Researcher: The target is an HPr-rel-A system PqqD family peptide chaperone from Sphaerotilaceae: MIHWRLGGLTSLHWQHFDGDWVIYDDGSGQTLAADPVIAGALMALESGCSTLADIEAQVRRDLQIDADGDLNERLADGLAFLSQIGLIEAGAE

The starting nanobody, numbered sequentially, is: QVQLVESGGGLVQPGGSLRLSCAASGSSFSGAKMGWYRQAPGKQRELVAHIRISGSIYYADSVKGRFTISRDNAKNTVYLQMNSLKPEDTAVYYCNERAVDIGVYYVGDPREYESWGQGTQVTVSS

Computed backbone of the complex, before any changes:
């Protein structure tokens, strides 16, 4: 079971545009565009969620998603990408 | 710039096997999804298989049980092992990378959201 967390130098600044988000990370200087699902995952991490299951549950509540059968895969892909670019990291509990 | 280079195509008899490779350069698998499409003469390009950055895999019904997709992140390469080949598998096979499907990407660094290889011919014929 992976426990995700924001990277140690990650410091996010958020701006909402037409249903999507622009996110600037002070730590890396990277700027990302994220849809509501991936933005919600990062917000869940900021609020203390750490596992895919908890992040998914929080995103489903926040976005009122009941019927999206591939949400788990979308989140897993997004978290893996964010980890690959260093914005989040996997930690041992 | 991401470049995708396919190899491993060729002529094979029905029931035979081929292994396609797609090497990505200029990227460390920063794409969310890599996969294989095919296009037979006079037909539309169709999805054969894809593998997500998370490891999730999809196969078209026509190839399930016969084809296996895998990726080697150390080599930035995706493979398609094709077994029990049939004449209907004859096509040009294209490797594809698609970043936009995961819902997150770099702003101000306009990577093409989709990259294609040049294609490799697979011919299954007696």

Modeller: All structures and binding effects here are computed rather than measured, and could be mistaken.

Researcher: The first trial swaps the binder's arginine 52 to lysine and tyrosine 106 to glycine. Worth it?

Modeller: Probably not; binding is predicted to fall, and no reliable pose emerges. In the parent, Arg52 in CDR2 forms a salt bridge with the target's Asp77. Tyr106 in CDR3 hydrogen-bonds to the target's Gln30 and rests against Leu32 and Ile85. Lysine keeps the charge, but glycine offers no side chain. Either swap could be responsible.

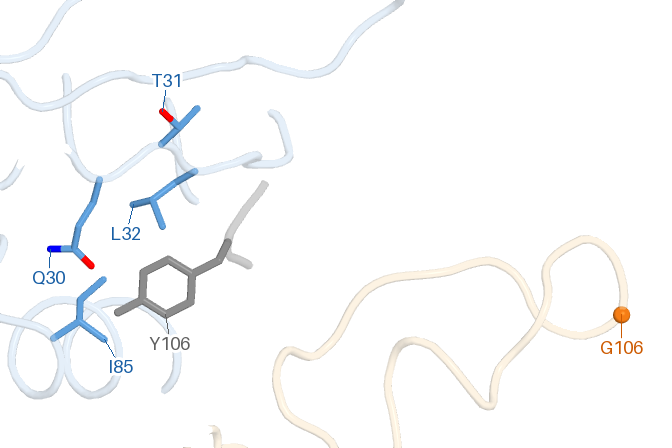
Tyrosine 106 to glycine, overlaid on the parent's pose near Gln30, Leu32 and Ile85, with the old side chain gray, the new orange and target residues blue. Dashes in these pictures mark polar contacts in a single prediction; the text goes by what most predictions agree on, which may be fewer bonds.

Researcher: Would serine 54 to arginine, tyrosines 105 and 106 to phenylalanine, and valine 107 to threonine be worth keeping?

Modeller: No, predicted binding declines, with the placement uncertain. The parent's Ser54 hydrogen-bonds to the target's Asp77, where arginine may be too bulky. Tyr105 and Val107 make backbone hydrogen bonds to Ala33 and Thr31 on a target strand. Threonine adds polarity there, while Phe106 lacks tyrosine's hydroxyl. The effects can't be separated.

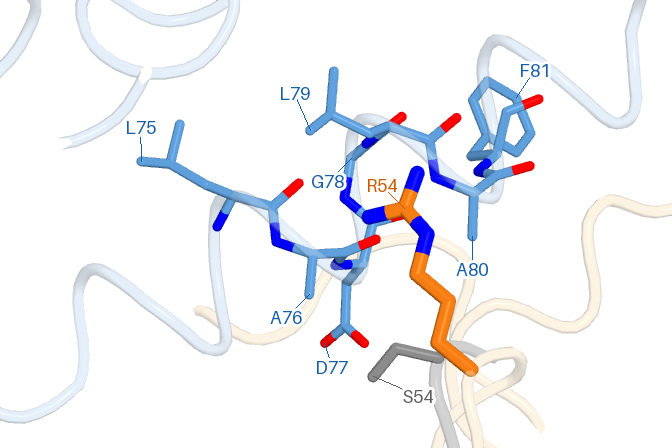
Serine 54 to arginine, overlaid on the parent's pose near Ala76 and Asp77.

Researcher: What happens with isoleucine 53 to glycine, serine 54 to phenylalanine, serine 56 to arginine and isoleucine 102 to phenylalanine?

Modeller: Modelled binding weakens, without a dependable pose. In the parent, Ile53 lies along the target's helix at Asp77, Ala80, Phe81 and Gln84, Ile102 meets Asp77 and Phe81, and Ser56 hydrogen-bonds to Glu73. Removing one side chain while enlarging three plausibly spoils that fit.

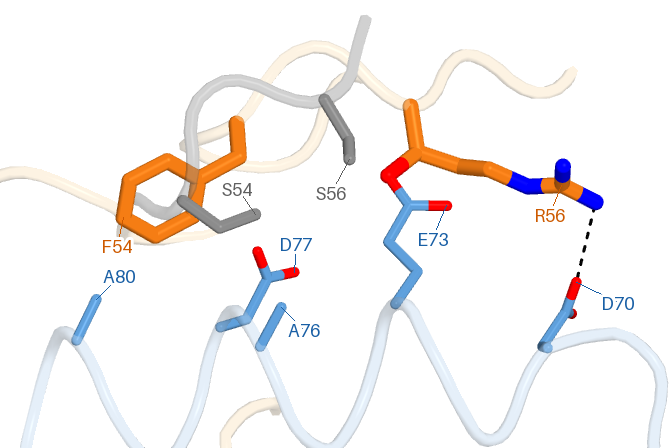
Serine 54 to phenylalanine and serine 56 to arginine, near Glu73, Ala76 and Asp77.

Researcher: Relative to the parent, is serine 56 to arginine with tyrosine 106 to isoleucine tighter or looser?

Modeller: Tighter, by prediction, so this becomes the parent. Position 56 trades its hydrogen bond to the target's Glu73 for one to Asn72. Ile106 gives up Gln30 but keeps Leu32 and Ile85, suggesting that a hydrophobic side chain suffices there. The gain belongs to the pair.

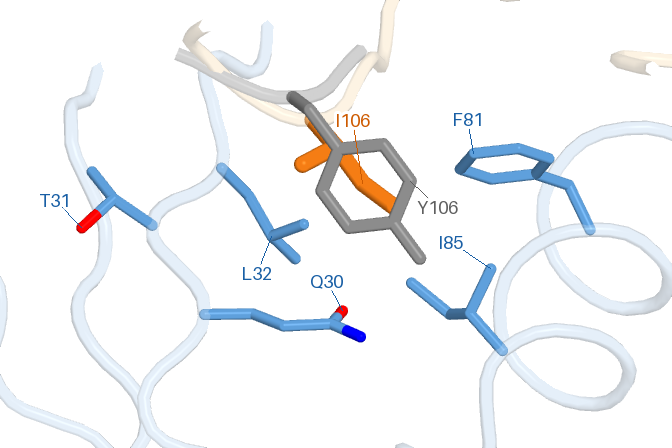
Tyrosine 106 to isoleucine, near Gln30, Leu32 and Ile85.

Researcher: Is isoleucine 102 to tyrosine worth making?

Modeller: Probably not; a large loss is predicted, with no trustworthy pose. Ile102 in CDR3 sits against the target's Asp77 and Phe81. This lone swap suggests the space suits a compact aliphatic group better than an aromatic ring, consistent with the earlier trial containing Phe102.

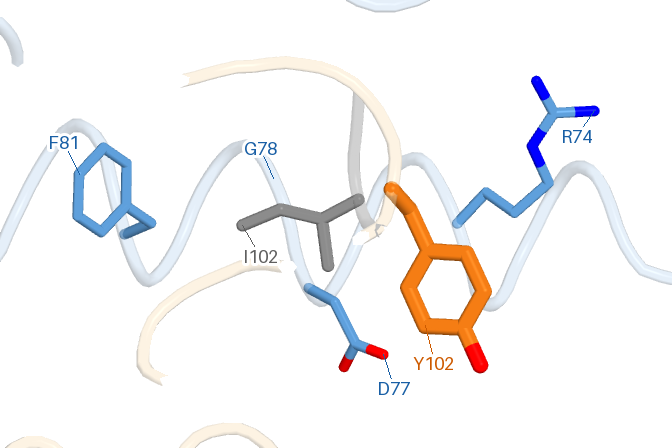
Isoleucine 102 to tyrosine, near Asp77 and Phe81.

Researcher: If we adopt alanine 32 to isoleucine and tyrosine 58 to lysine, should they stay?

Modeller: Yes, predicted binding improves greatly, and both carry forward. In CDR1, Ile32 reaches the target's Phe81, whereas alanine had no steady contact. Position 58 has no lasting contact either way. The binder's Arg52 loses its packing against Asp77, though not the salt bridge, and Val104 loses Ala34. Covering Phe81 may help, but neither swap is tested alone.

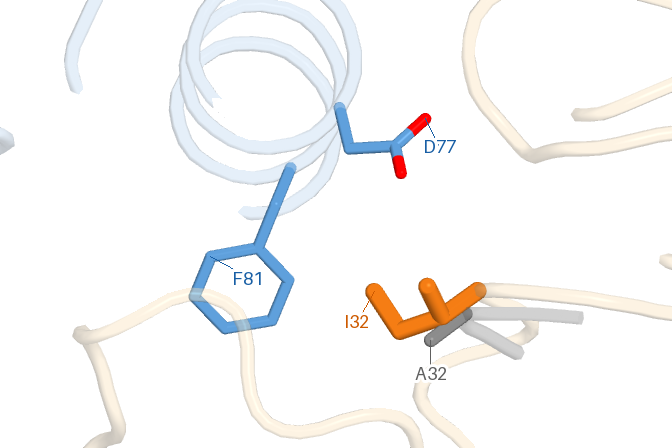
Alanine 32 to isoleucine, near Asp77 and Phe81.

Researcher: What does valine 107 to isoleucine do?

Modeller: Little; computed binding is roughly unchanged, so valine stays. Isoleucine keeps the backbone bond to the target's Thr31 and the packing along Thr31, Leu32 and Ala33. It also reaches Val22, but an extra contact needn't bring a gain.

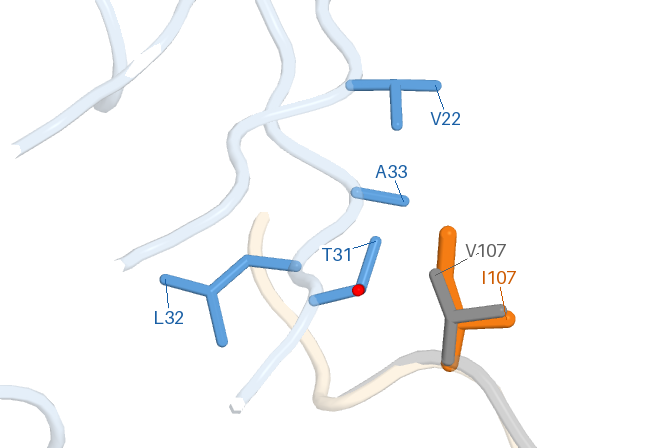
Valine 107 to isoleucine, near Val22, Thr31, Leu32 and Ala33.

Researcher: Is isoleucine 53 to valine with arginine 56 to asparagine tighter or looser than the parent?

Modeller: Much looser in the prediction, and its position is unresolved. Both side chains shorten, so Val53 may cover less of the target's helix around Ala80 and Phe81, and Asn56 may fall short of Asn72.

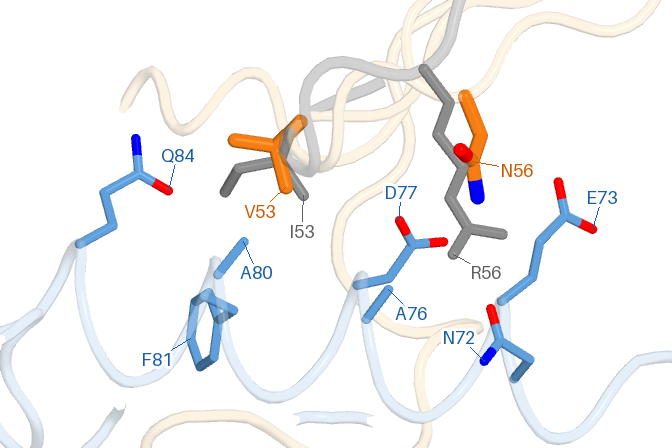
Isoleucine 53 to valine and arginine 56 to asparagine, near Asn72, Ala80 and Phe81.

Researcher: How about isoleucine 53 to alanine and valine 107 to serine?

Modeller: Probably not worthwhile; binding is expected to drop sharply, with no settled pose. The swaps strip hydrophobic surface from both the helix contact around the target's Phe81 and the strand contact around Leu32. Serine could still make the backbone bond, so lost packing seems the likelier cause.

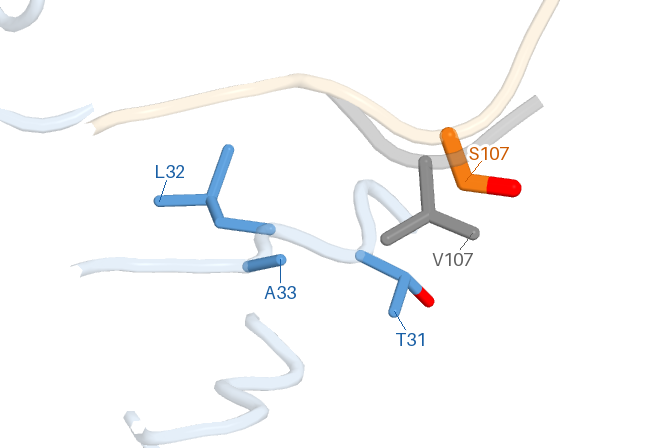
Valine 107 to serine, near Thr31, Leu32 and Ala33.

Researcher: Would phenylalanine 29 to isoleucine and arginine 52 to lysine be worth adopting?

Modeller: No, predicted binding declines steeply and the pose is unreliable. Phe29 in CDR1 only grazes the target's Gln84, but Arg52 in this parent bridges both Glu73 and Asp77. Lysine's single amine may not span them as arginine's broad guanidinium does. Both trials with Lys52 lose ground, though neither isolates it.

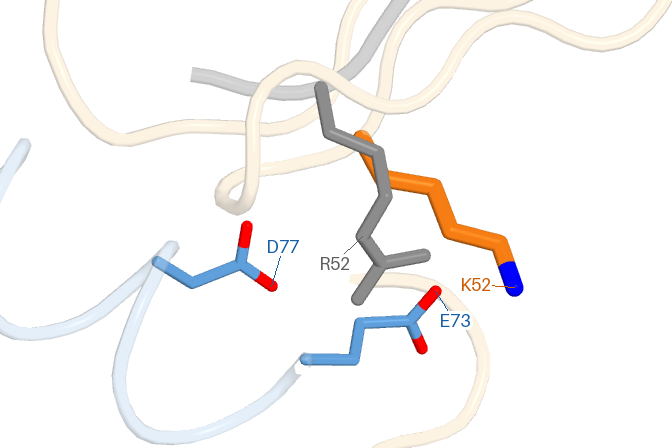
Arginine 52 to lysine, overlaid on the parent's pose near Glu73 and Asp77.

Researcher: What follows from phenylalanine 29 to asparagine, arginine 56 to methionine, valine 104 to glycine and valine 107 to methionine?

Modeller: Much weaker modelled binding, with no clear placement. The parent's Val104 nestles among the target's Leu32, Ile38 and Phe81, where glycine would leave a gap. Met56 can't replace arginine's hydrogen bond to Asn72, and Met107 lacks the branching that favors a strand. Any of these could contribute.

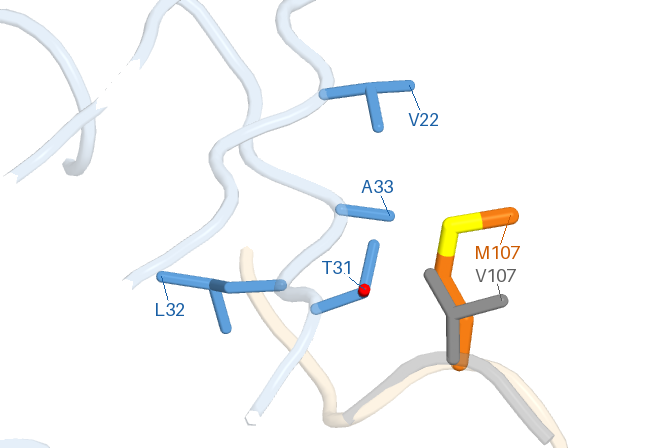
Valine 107 to methionine, near Val22, Thr31, Leu32 and Ala33.

Researcher: Tighter or looser with phenylalanine 29 to tryptophan, arginine 52 to tyrosine, serine 54 to leucine and isoleucine 106 to tyrosine?

Modeller: Far looser, as predicted, and without a credible pose. Tyr52 can't form salt bridges with the target's Glu73 and Asp77, and Leu54 lacks the hydroxyl for bonding to Asp77. Tyr106 fits in the starting design, so I suspect those polar losses more.

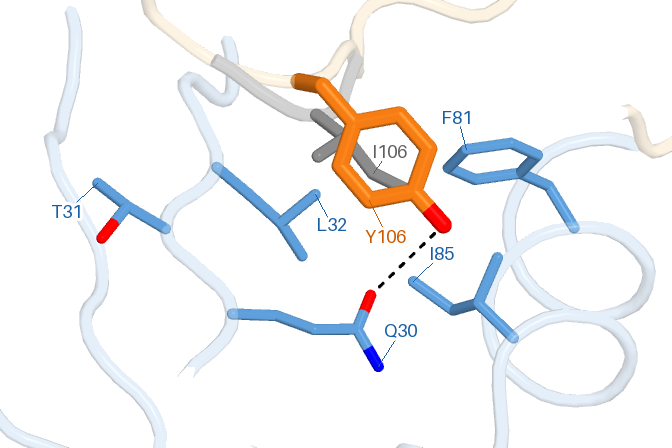
Isoleucine 106 to tyrosine, near Gln30, Leu32 and Ile85.

Researcher: I'm considering tyrosine 105 to arginine. Worth it?

Modeller: Probably, yes. A gain is predicted, making this the parent. Arginine keeps the same backbone bond and packing with the target's Ala33, while the binder's Ile32 loses Phe81 and Val104 loses Leu32. The contacts don't explain the gain, though added positive charge might suit this acidic target.

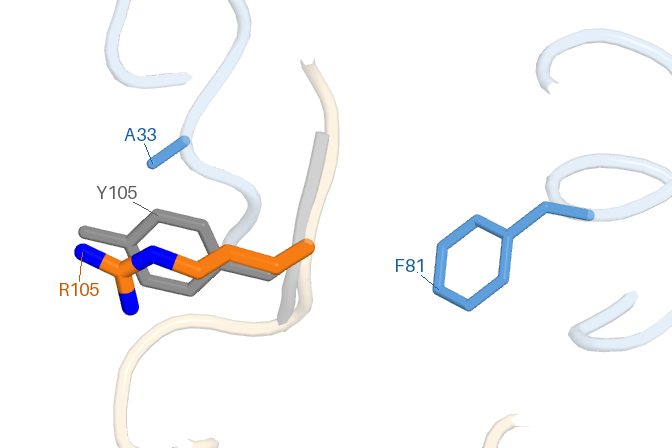
Tyrosine 105 to arginine, near Ala33 and Phe81.

Researcher: Would glycine 103 to serine, with arginine 105 to tyrosine, be worth keeping?

Modeller: No, computed binding falls heavily and the pose becomes uncertain. Gly103 makes a backbone hydrogen bond to the target's Asp35, and a side chain may crowd or strain that stretch of CDR3. Restoring Tyr105 also undoes the previous gain, so serine can't take all the blame.

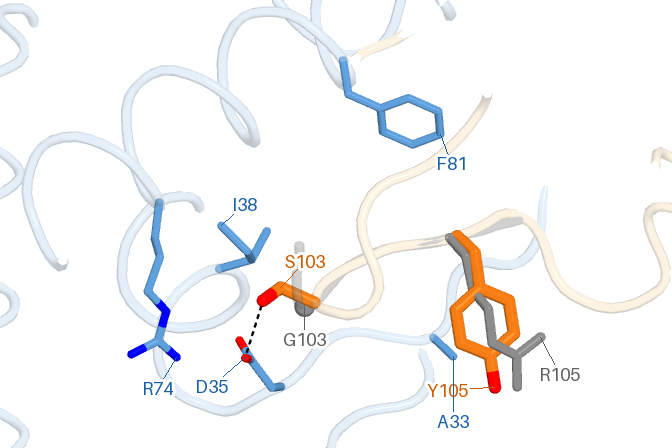
Glycine 103 to serine and arginine 105 to tyrosine, near Ala33 and Asp35.

Researcher: What happens with phenylalanine 29 to tyrosine, serine 30 to valine, lysine 33 to isoleucine and alanine 99 to valine?

Modeller: Predicted binding improves, and all four carry forward. In CDR1, Val30 sits against the target's Phe81 and Gln84, which serine only brushed. Tyr29 loses the faint Gln84 contact, and binder positions 33 and 99 have no steady contact before or after. Val30 is the visible candidate, but the others could help shape the loops.

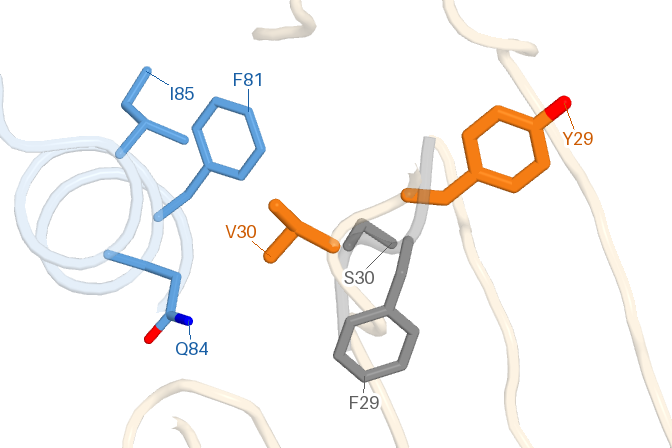
Serine 30 to valine and phenylalanine 29 to tyrosine, near Phe81 and Gln84.

Researcher: Is arginine 56 to serine with glycine 103 to glutamate tighter or looser than the parent?

Modeller: Much looser, by prediction. Ser56 loses the bond to the target's Asn72 and scarcely reaches Glu73. Glu103 keeps the backbone bond to Asp35 and gains a salt bridge with Arg74, but brings its negative charge close to Asp35. The binder's Ile102 also leaves Asp77 and Phe81, which Ile32 picks up. Repulsion and displaced packing may outweigh the new bridge.

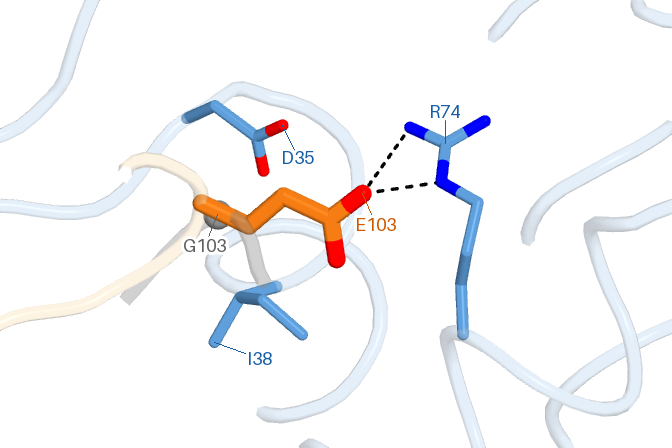
Glycine 103 to glutamate, near Asp35, Ile38 and Arg74.

Researcher: Which design comes out best overall?

Modeller: The parent that gained Val30, with a confidently modelled interface and far better predicted binding than the start: QVQLVESGGGLVQPGGSLRLSCAASGSSYVGIIMGWYRQAPGKQRELVAHIRISGRIKYADSVKGRFTISRDNAKNTVYLQMNSLKPEDTAVYYCNERVVDIGVRIVGDPREYESWGQGTQVTVSS

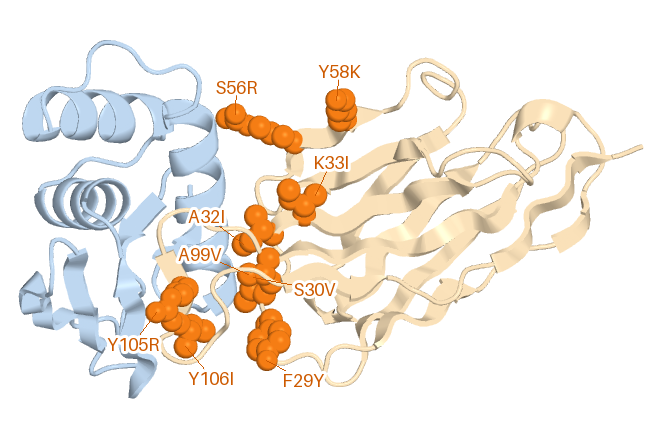
The final complex, with the target pale blue, the binder pale orange and side chains differing from the start as orange spheres.

Researcher: What does this target want from a binder?

Modeller: The predictions favor branched aliphatic side chains around the target's Phe81, supplied by the binder's Val30, Ile53, Ile102 and Val104. Ile32 also arrives with a large gain, though its contact comes and goes. On the polar part of the helix, they favor Arg52 bridging Glu73 and Asp77, a small Ser54 bonding to Asp77, and Arg56 reaching Asn72.

CDR3 should pair its backbone with the target's Asp35, Ala33 and Thr31, using glycine at 103, arginine at 105 and valine or isoleucine at 107, while Ile106 covers Ile85.

The clearest thing to avoid is tyrosine at 102. On evidence from combined swaps, the predictions also disfavor shrinking 53 or 104, enlarging 54, replacing the arginine at 52 or 56, and adding a side chain at 103, particularly an acidic one beside Asp35.